The target is a cyclic diguanosine monophosphate-binding protein from Gammaproteobacteria.

Target sequence: MENKRQYTRVLFSTPAVLKVDHKVFDTSIIDLSLKGALISTPDSLGDNTGAEATLEFVLEGSEVHIDMQGNIAHCEPQSVGLTWSKIDIESMTHLRRLLELNVGDADLLERQLENLSVSD

Starting nanobody, numbered sequentially along the chain: EVQLVESGGGLVKPGGSLRLSCAASGFTFSSYIMAWFRQAPGKEREFVSAIYVFGLELYADSVKGRFTISRDNAKNSLYLQMNSLRAEDTAVYYCAALRKATLYAISVELYDYWGQGTLVTVSS

Folding the sequences together gives this model.
């Protein structure tokens, strides 16, 4: 029997650091997925739609650092959307482990990858 | 008949740049993870970079910041822009295609199709 879960909400309210144009902003993760992230709007970010950005965070209870590069897809008063573009092997390994532990089924994670390939 | 044909290899000085191309045919290119691997003399084939169907780029640490992978689905072509080349980048570079959705696209044994390779020599 297939166990369907909404696993795009891993790491709710996890502290994170957004780096844009040599500036560093403290923020928090609202939603995280294989395609991107939704984060709280940093106080002085302004409209940086389209800008390259790096999102960094540390897995709670560990010293594992995850570093993902992407672009700001939209800026809203309460949230900023990011779309991922680049990742290294170390960060991908840790992200996969995080998602697998929270989803509990590697096959479900692979199906999410297929969904990203079909429409977007 | 699936074909992957690499080109663009050659001799280049350290610090130089080279752009590899891979022309694909015989399968639905846009549905595959595409990757570059390389094999130096006396070594095993190693992962260089991959690009997922949804556009995410994965890089080995040894090439991060120097190499850029890209794909053009309209031309069924894969590219690798190699900058700041070093002697240790000398290898035969292979284009590869993987249909299975996976976050572990570094595993040689998972790939469905392989090209014949193009030689890159970085020599002072």
């Amino acid at each position: 029997m297939e166990n369907k879960r909404q696993y795009t909400r891993v790491l709710f309210s996890t502290p994170a650091v957004l780096k844009v144009d040599h500036k560093v902003f403290d923020t928090s993760i609202i939603d995280l997925s294989l395609k991107g992230a939704l984060i709280s709007t940093p106080d002085s970010l302004g409209d940086n739609t389209g800008a390259e950005a790096t999102l960094e965070f540390v897995l709670e209870g560990s010293e594992v650092h995850i570093d993902m590069q992407g672009n700001i897809a939209h800026c809203e008063p309460q949230s900023v959307g990011l779309t991922w573009s680049k990742i290294d092997i170390e960060s991908m390994t840790h992200l996969r482990r995080l998602l697998e532990l929270n989803v509990g089924d590697a096959d479900l994670l692979e199906r999410q990858l297929e969904n990203l390939s079909v429409s977007d | 008949e699936v074909q992957l044909v690499e080109s663009g290899g050659g001799l280049v000085k350290p610090g130089g740049s080279l752009r590899l191309s891979c022309a694909a045919s015989g399968f639905t290119f846009s549905s595959y993870i595409m990757a570059w691997f390389r094999q130096a003399p006396g070594k095993e084939r190693e992962f260089v970079s991959a690009i997922y169907v949804f556009g995410l780029e994965l890089y080995a640490d040894s090439v991060k910041g120097r190499f850029t992978i890209s794909r053009d689905n309209a031309k069924n072509s894969l590219y690798l822009q190699m900058n700041s080349l070093r002697a240790e980048d000398t290898a035969v570079y292979y284009c590869a295609a993987l249909r299975k959705a996976t976050l572990y696209a570094i595993s040689v044994e998972l790939y469905d199709y392989w090209g014949q390779g193009t030689l890159v020599t970085v020599s002072s």

All structures and effects described here come from computation, and none has been measured in an experiment.

Round 1 combines Phe54Gly in CDR2 with Tyr104Leu in CDR3, and the predicted effect is negative. In the starting design, Phe54 rests against the target's Leu113 and Leu116, and Tyr104 against its Arg96. The variant has no reliable binding mode, but glycine plausibly leaves the two helical leucines uncovered.

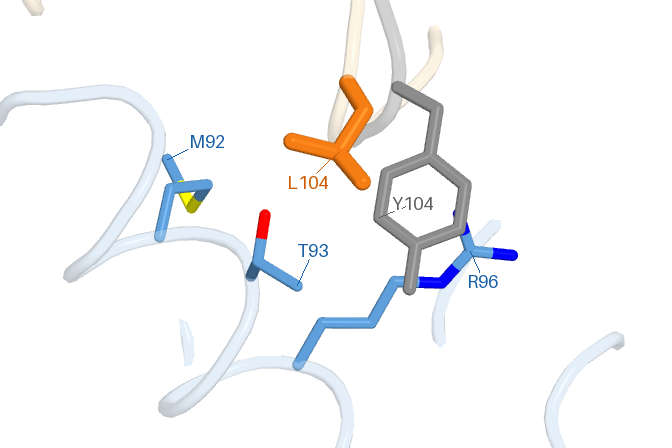
Tyr104Leu beside target Met92, Thr93 and Arg96, with the old side chain in gray, the new one in orange and target residues in blue. Each close-up shows one of several predicted models, with close polar atoms joined by dashes; some don't hold up in repeat predictions, and the text doesn't count them.

Round 2 tries Glu57Ile and Leu103Asp, which are predicted to destabilize the complex. Glu57 pairs its backbone with target Ser85 and Ile87, while Leu103 sits among target Leu34, Met92, Arg96, Leu109 and Leu113. The new contacts are uncertain, though burying a carboxylate in that largely nonpolar pocket is probably costly.

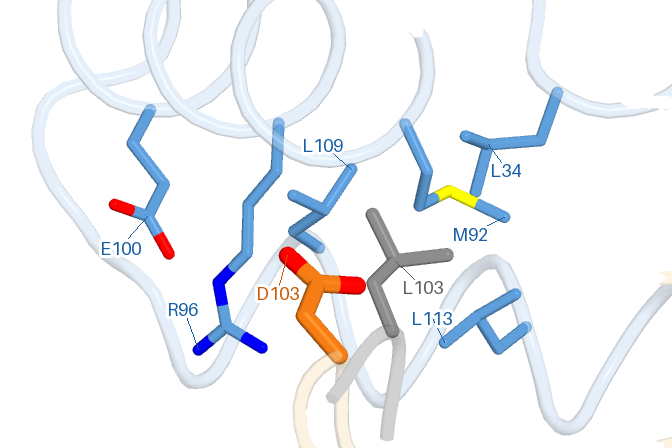
Leu103Asp laid onto the earlier pose, with target Leu34, Met92, Arg96, Leu109 and Leu113.

With Lys100Tyr and Ala101His in round 3, predicted binding is weaker. In CDR3, Lys100 only grazes target Glu110, whereas Ala101 fits against target Leu113 and Glu114. Two rings may crowd this helix, but the variant cannot be placed well enough to tell.

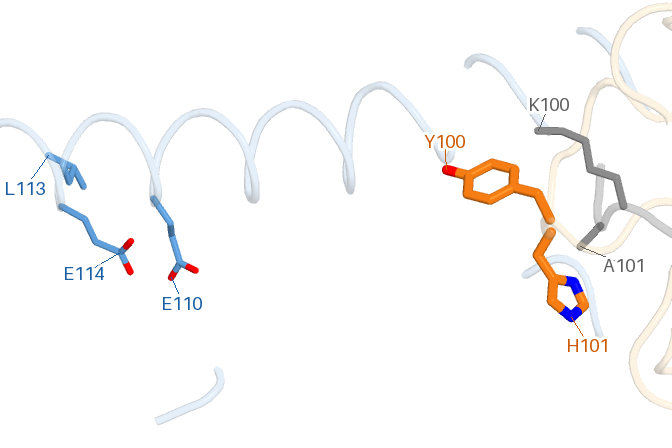
Ala101His and Lys100Tyr near target Glu110, Leu113 and Glu114.

Round 4 brings Leu58Arg and Tyr104Gln, and the modelled interface deteriorates. Leu58 in CDR2 normally covers target Ile87, Asp88, Ile89 and Met92. No dependable pose emerges; arginine may suit this mostly hydrophobic patch poorly, and glutamine gives up the ring that lay against target Arg96.

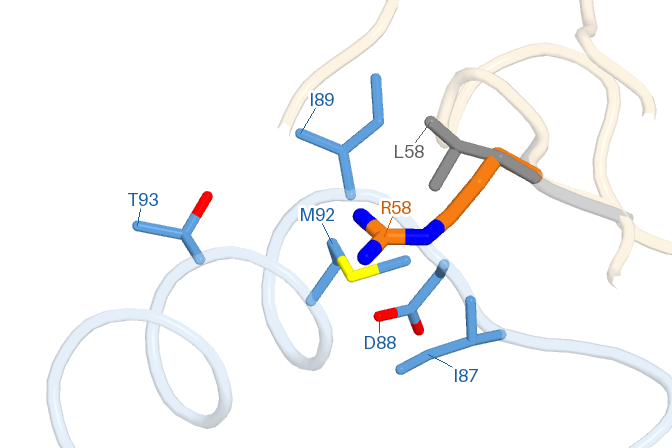
Leu58Arg superimposed on the earlier pose, with target Ile87, Asp88, Ile89 and Met92.

The round 5 variant, carrying Ala101Val, Thr102Leu and Ile106Thr, is expected to be a weaker binder. Thr102 only brushes target Glu110 and Leu113, while Ile106 meets target Ile89. The new geometry is unresolved, so branching at 101, bulk at 102 and polarity at 106 all remain possible causes.

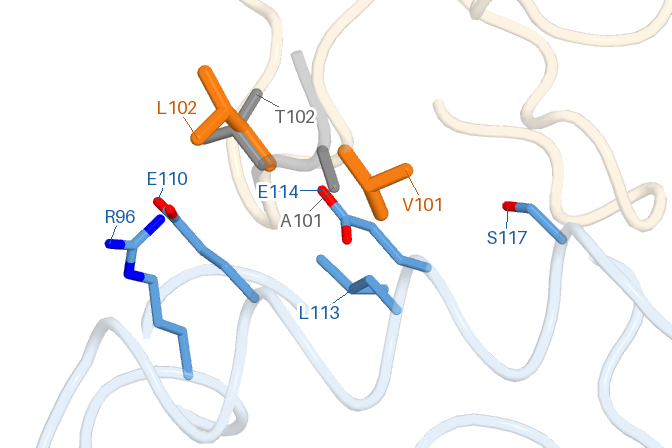
Ala101Val and Thr102Leu laid onto the earlier pose, near target Glu110, Leu113 and Glu114.

Round 6 pairs Ala101Glu with Tyr104Leu, and predicted binding is essentially unchanged, so the starting sequence remains the working design. Glu101 keeps alanine's contacts and adds a hydrogen bond to target Ser117, while Leu104 lies against target Met92, Thr93 and Arg96. Both may be neutral, or they may cancel. Leucine's acceptance here casts some suspicion on Phe54Gly in round 1.

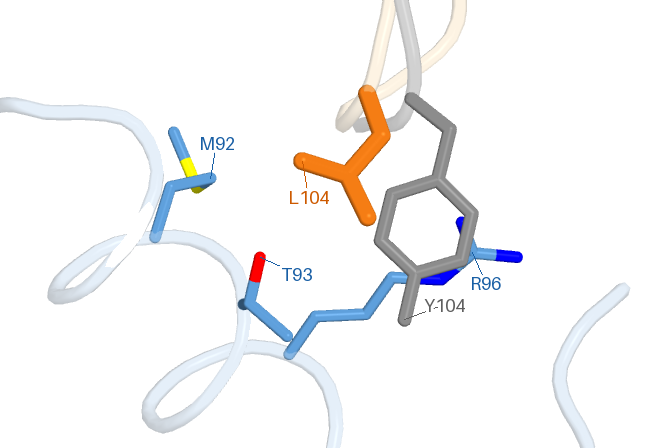
Tyr104Leu with target Met92, Thr93 and Arg96.

In round 7, Tyr59Pro, Tyr104Trp and Ile106Leu have a negative predicted effect. Tyr59 in CDR2 forms backbone hydrogen bonds with target Ile87 and Ile89. Proline lacks an amide hydrogen and would likely disrupt that pairing, although without a trustworthy structure the CDR3 replacements cannot be cleared.

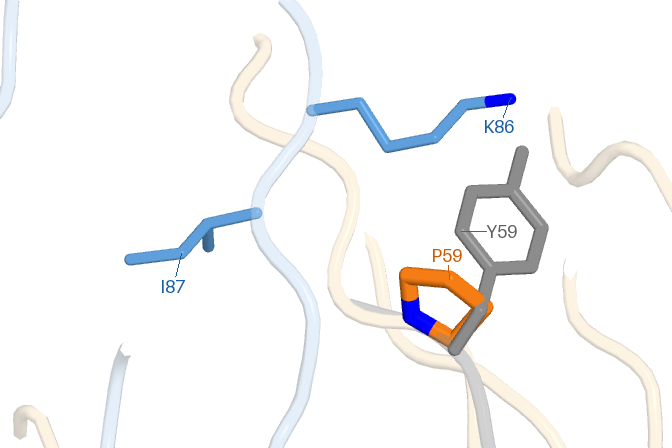
Tyr59Pro beside target Lys86 and Ile87.

Round 8 introduces Leu58His, Thr102Arg and Leu103Phe, a set predicted to destabilize the complex. Both original leucines touch target Met92 and nearby hydrophobic residues. The variant's placement is uncertain, but rigid rings may fit these spaces badly, and arginine adds a long, charged side chain next door.

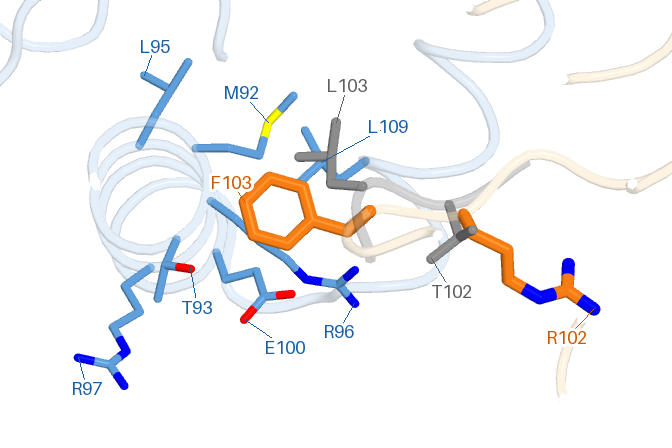
Leu103Phe and Thr102Arg overlaid on the earlier pose, with target Met92, Arg96, Glu100 and Leu109.

Round 9 tests Tyr59Thr with Thr102Asn, and predicted binding is weaker. Tyr59 leans on target Lys86, but threonine should still permit the backbone pairing, and Thr102 has little contact to lose. With no settled pose for the variant, the contacts do not explain this result.

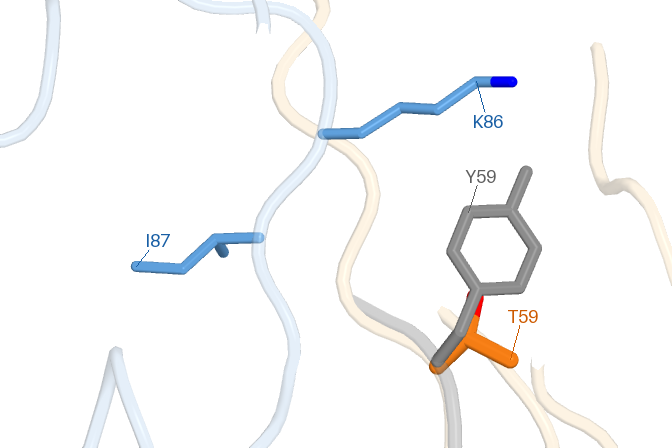
Tyr59Thr next to target Lys86 and Ile87.

Phe54Asp and Thr102Leu make up round 10, in which the modelled interface deteriorates. No clear binding mode results. Aspartate would put a charge where phenylalanine covered target Leu113 and Leu116, a plausible penalty, though Thr102Leu also appeared in the unfavorable round 5.

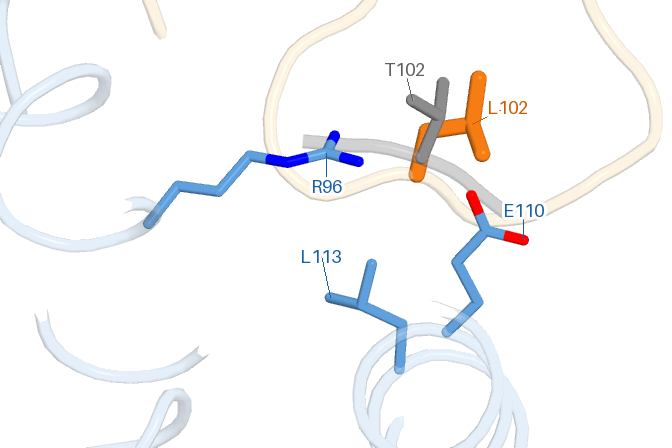
Thr102Leu laid onto the earlier pose, near target Arg96, Glu110 and Leu113.

Round 11, with Phe54Asn and Lys100Arg, is expected to give a weaker binder. Its contacts cannot be assigned reliably. Since arginine preserves the charge at a peripheral position, the likelier cause is again the loss of an aromatic ring from the target's leucines.

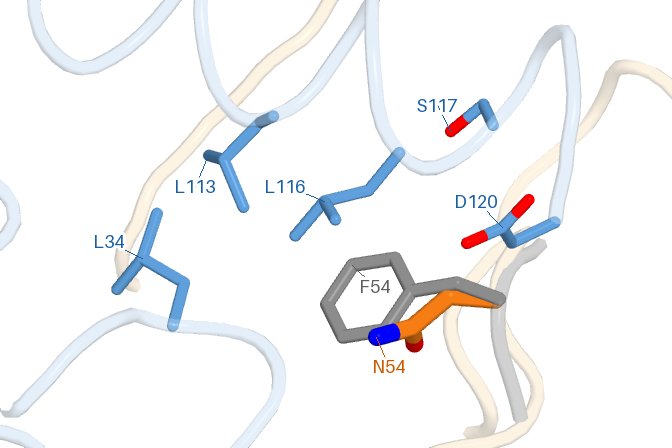
Phe54Asn superimposed on the earlier pose, with target Leu34, Leu113, Leu116 and Ser117.

For Glu57Ala, Leu103Tyr and Ile106Phe in round 12, the predicted effect is negative. Aromatic groups replace aliphatic ones both in the pocket by target Leu109 and against target Ile89. They may be too bulky, although the model offers no firm arrangement to confirm it.

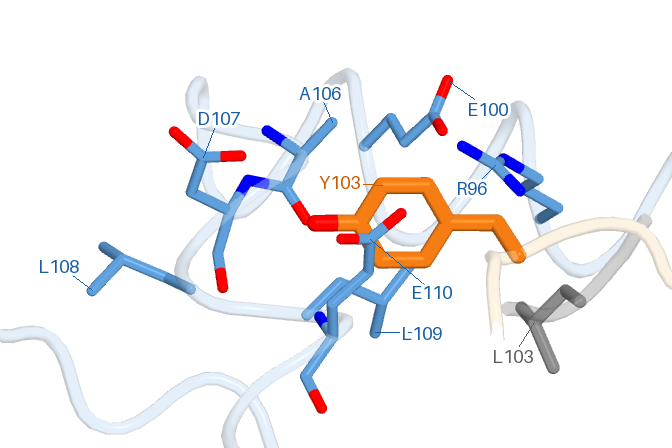
Leu103Tyr overlaid on the earlier pose, near target Arg96, Glu100, Leu109 and Glu110.

Round 13 combines Phe29Val, Tyr59Trp and Ala101Glu, which are predicted to stabilize the complex and all enter the working design. Glu101 touches target Leu113 and again hydrogen-bonds to target Ser117. Trp59 preserves the backbone pairing, while Val29 in CDR1, like the phenylalanine before it, makes no persistent contact. Framework Lys64 loses its packing against target Asp88. The added hydrogen bond may help, but it was also present in the neutral round 6, so no single replacement earns the credit.

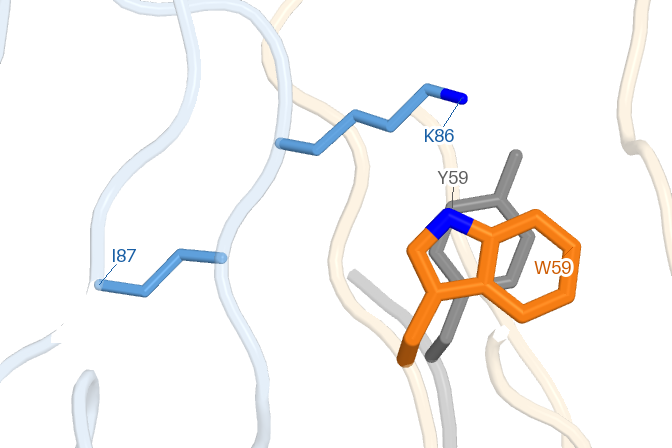
Tyr59Trp beside target Lys86 and Ile87.

Round 14 applies Glu57Gln and Glu101Gln, and the modelled interface improves, so both are carried forward. Gln57 retains the backbone bonds to target Ser85 and Ile87 and the contact with target Lys86. Gln101 keeps the bond to target Ser117 and also touches target Glu114, while binder Trp59 gains contact with target Asp88. Amides can hydrogen-bond without carrying a charge, so reduced repulsion from this acidic surface is a reasonable explanation.

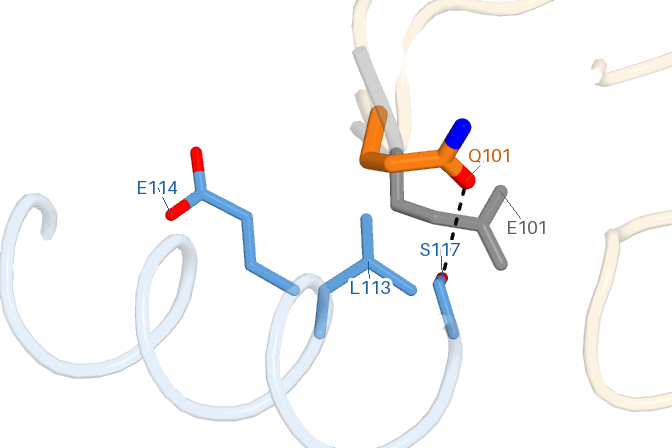
Glu101Gln with target Leu113, Glu114 and Ser117.

With Trp59Ser and Thr102Ile in round 15, predicted binding is stronger, and this becomes the working design. Serine gives up tryptophan's contacts with target Gln69, Lys86 and Asp88 but keeps the backbone bonds, and Ile102 stays at the fringe. Elsewhere, binder Phe54 reaches target Leu34, Lys64 settles against target Asp88, and Leu103 gains a backbone hydrogen bond to target Glu110. In exchange, Leu58 loses target Met92, Leu103 loses target Leu113, and Tyr104 loses a hydrogen bond to target Arg96. The benefit may therefore come from a reseating of the loops.

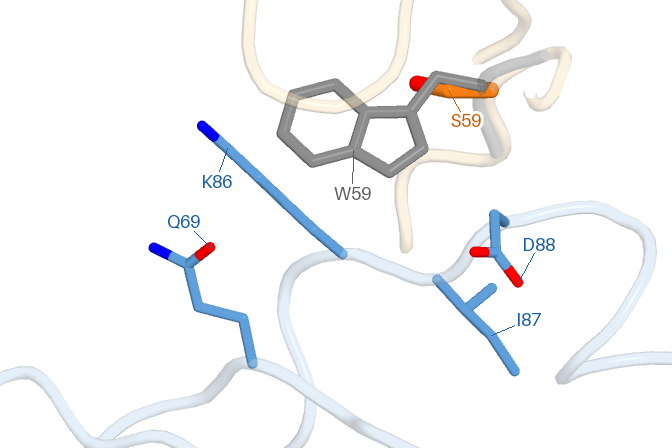
Trp59Ser near target Gln69, Lys86, Ile87 and Asp88.

Round 16 tries Val53Ala, Ser59Tyr and Tyr104Leu, with a negative predicted effect. Ala53 still touches target Ser117, and Tyr59 picks up target Lys86. Leu104 covers target Met92, Thr93 and Arg96 as tyrosine did, but loses the hydrogen bonds to Thr93. Also gone are Phe54's contact with target Leu34, Lys64's salt bridge with target Asp67 and Leu103's bond to target Glu110. Together these losses may outweigh the added packing.

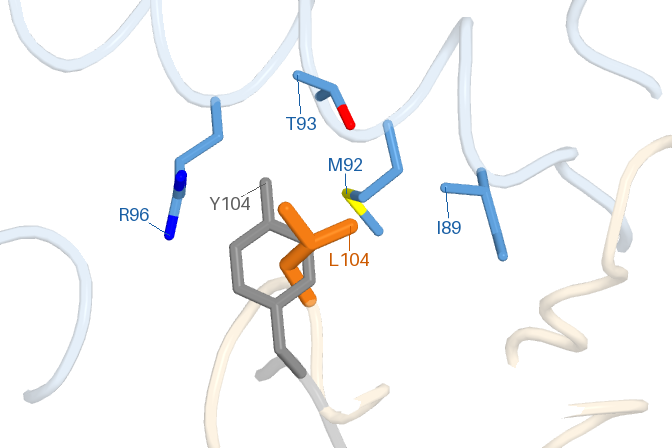
Tyr104Leu among target Ile89, Met92, Thr93 and Arg96.

In round 17, Ser30Tyr and Leu103Ile make predicted binding far weaker. Position 30 in CDR1 has no lasting target contact with either residue. Ile103 lies against target Arg96, Leu109, Glu110 and Leu113, losing leucine's reach to Leu34 and Met92 and its backbone bond to Glu110. Binder Phe54 also loses target Leu34, and Tyr104 its bond to the backbone of target Thr93. Branching closer to the main chain probably keeps isoleucine from filling the pocket, though the replacement is not tested alone.

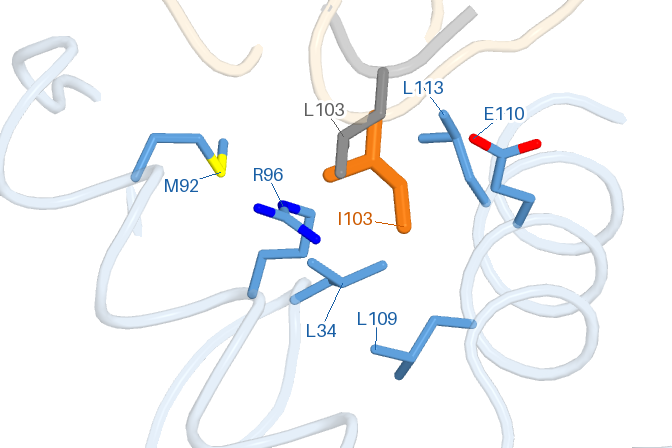
Leu103Ile with target Leu34, Met92, Arg96, Leu109, Glu110 and Leu113.

The best design overall is that of round 15, which differs from the start by Phe29Val, Glu57Gln, Tyr59Ser, Ala101Gln and Thr102Ile. It is expected to be a much stronger binder than the starting nanobody, with moderate confidence in its modelled interface.

Final sequence: EVQLVESGGGLVKPGGSLRLSCAASGFTVSSYIMAWFRQAPGKEREFVSAIYVFGLQLSADSVKGRFTISRDNAKNSLYLQMNSLRAEDTAVYYCAALRKQILYAISVELYDYWGQGTLVTVSS

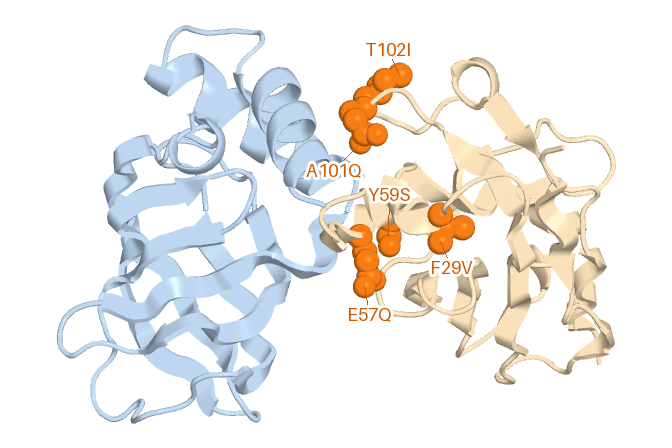
The whole final complex, with the target in pale blue, the binder in pale orange and side chains that differ from the start as orange spheres.

For this target, the predictions favor backbone pairing along a strand combined with closely fitted hydrophobic side chains on the helices. Binder positions 57 and 59 pair with target Ser85, Ile87 and Ile89, and glutamine and serine serve there in the best design. Leucine is preferred at 103, against target Leu34, Met92 and Leu109, and phenylalanine at 54, against target Leu34, Leu113 and Leu116. Binder Phe47, Leu58 and Ile106 gather around target Ile89.

Around that core, the models favor polar partners: Gln101 for target Ser117, Tyr104 for target Thr93, and Lys64 for target Asp67 and Asp88. They argue against small or polar residues at 54, arginine or histidine at 58, proline at 59, and charged, aromatic or beta-branched residues at 103, and they prefer amides to acids at 57 and 101. Because every round changes several residues, each of these preferences is an inference from combinations.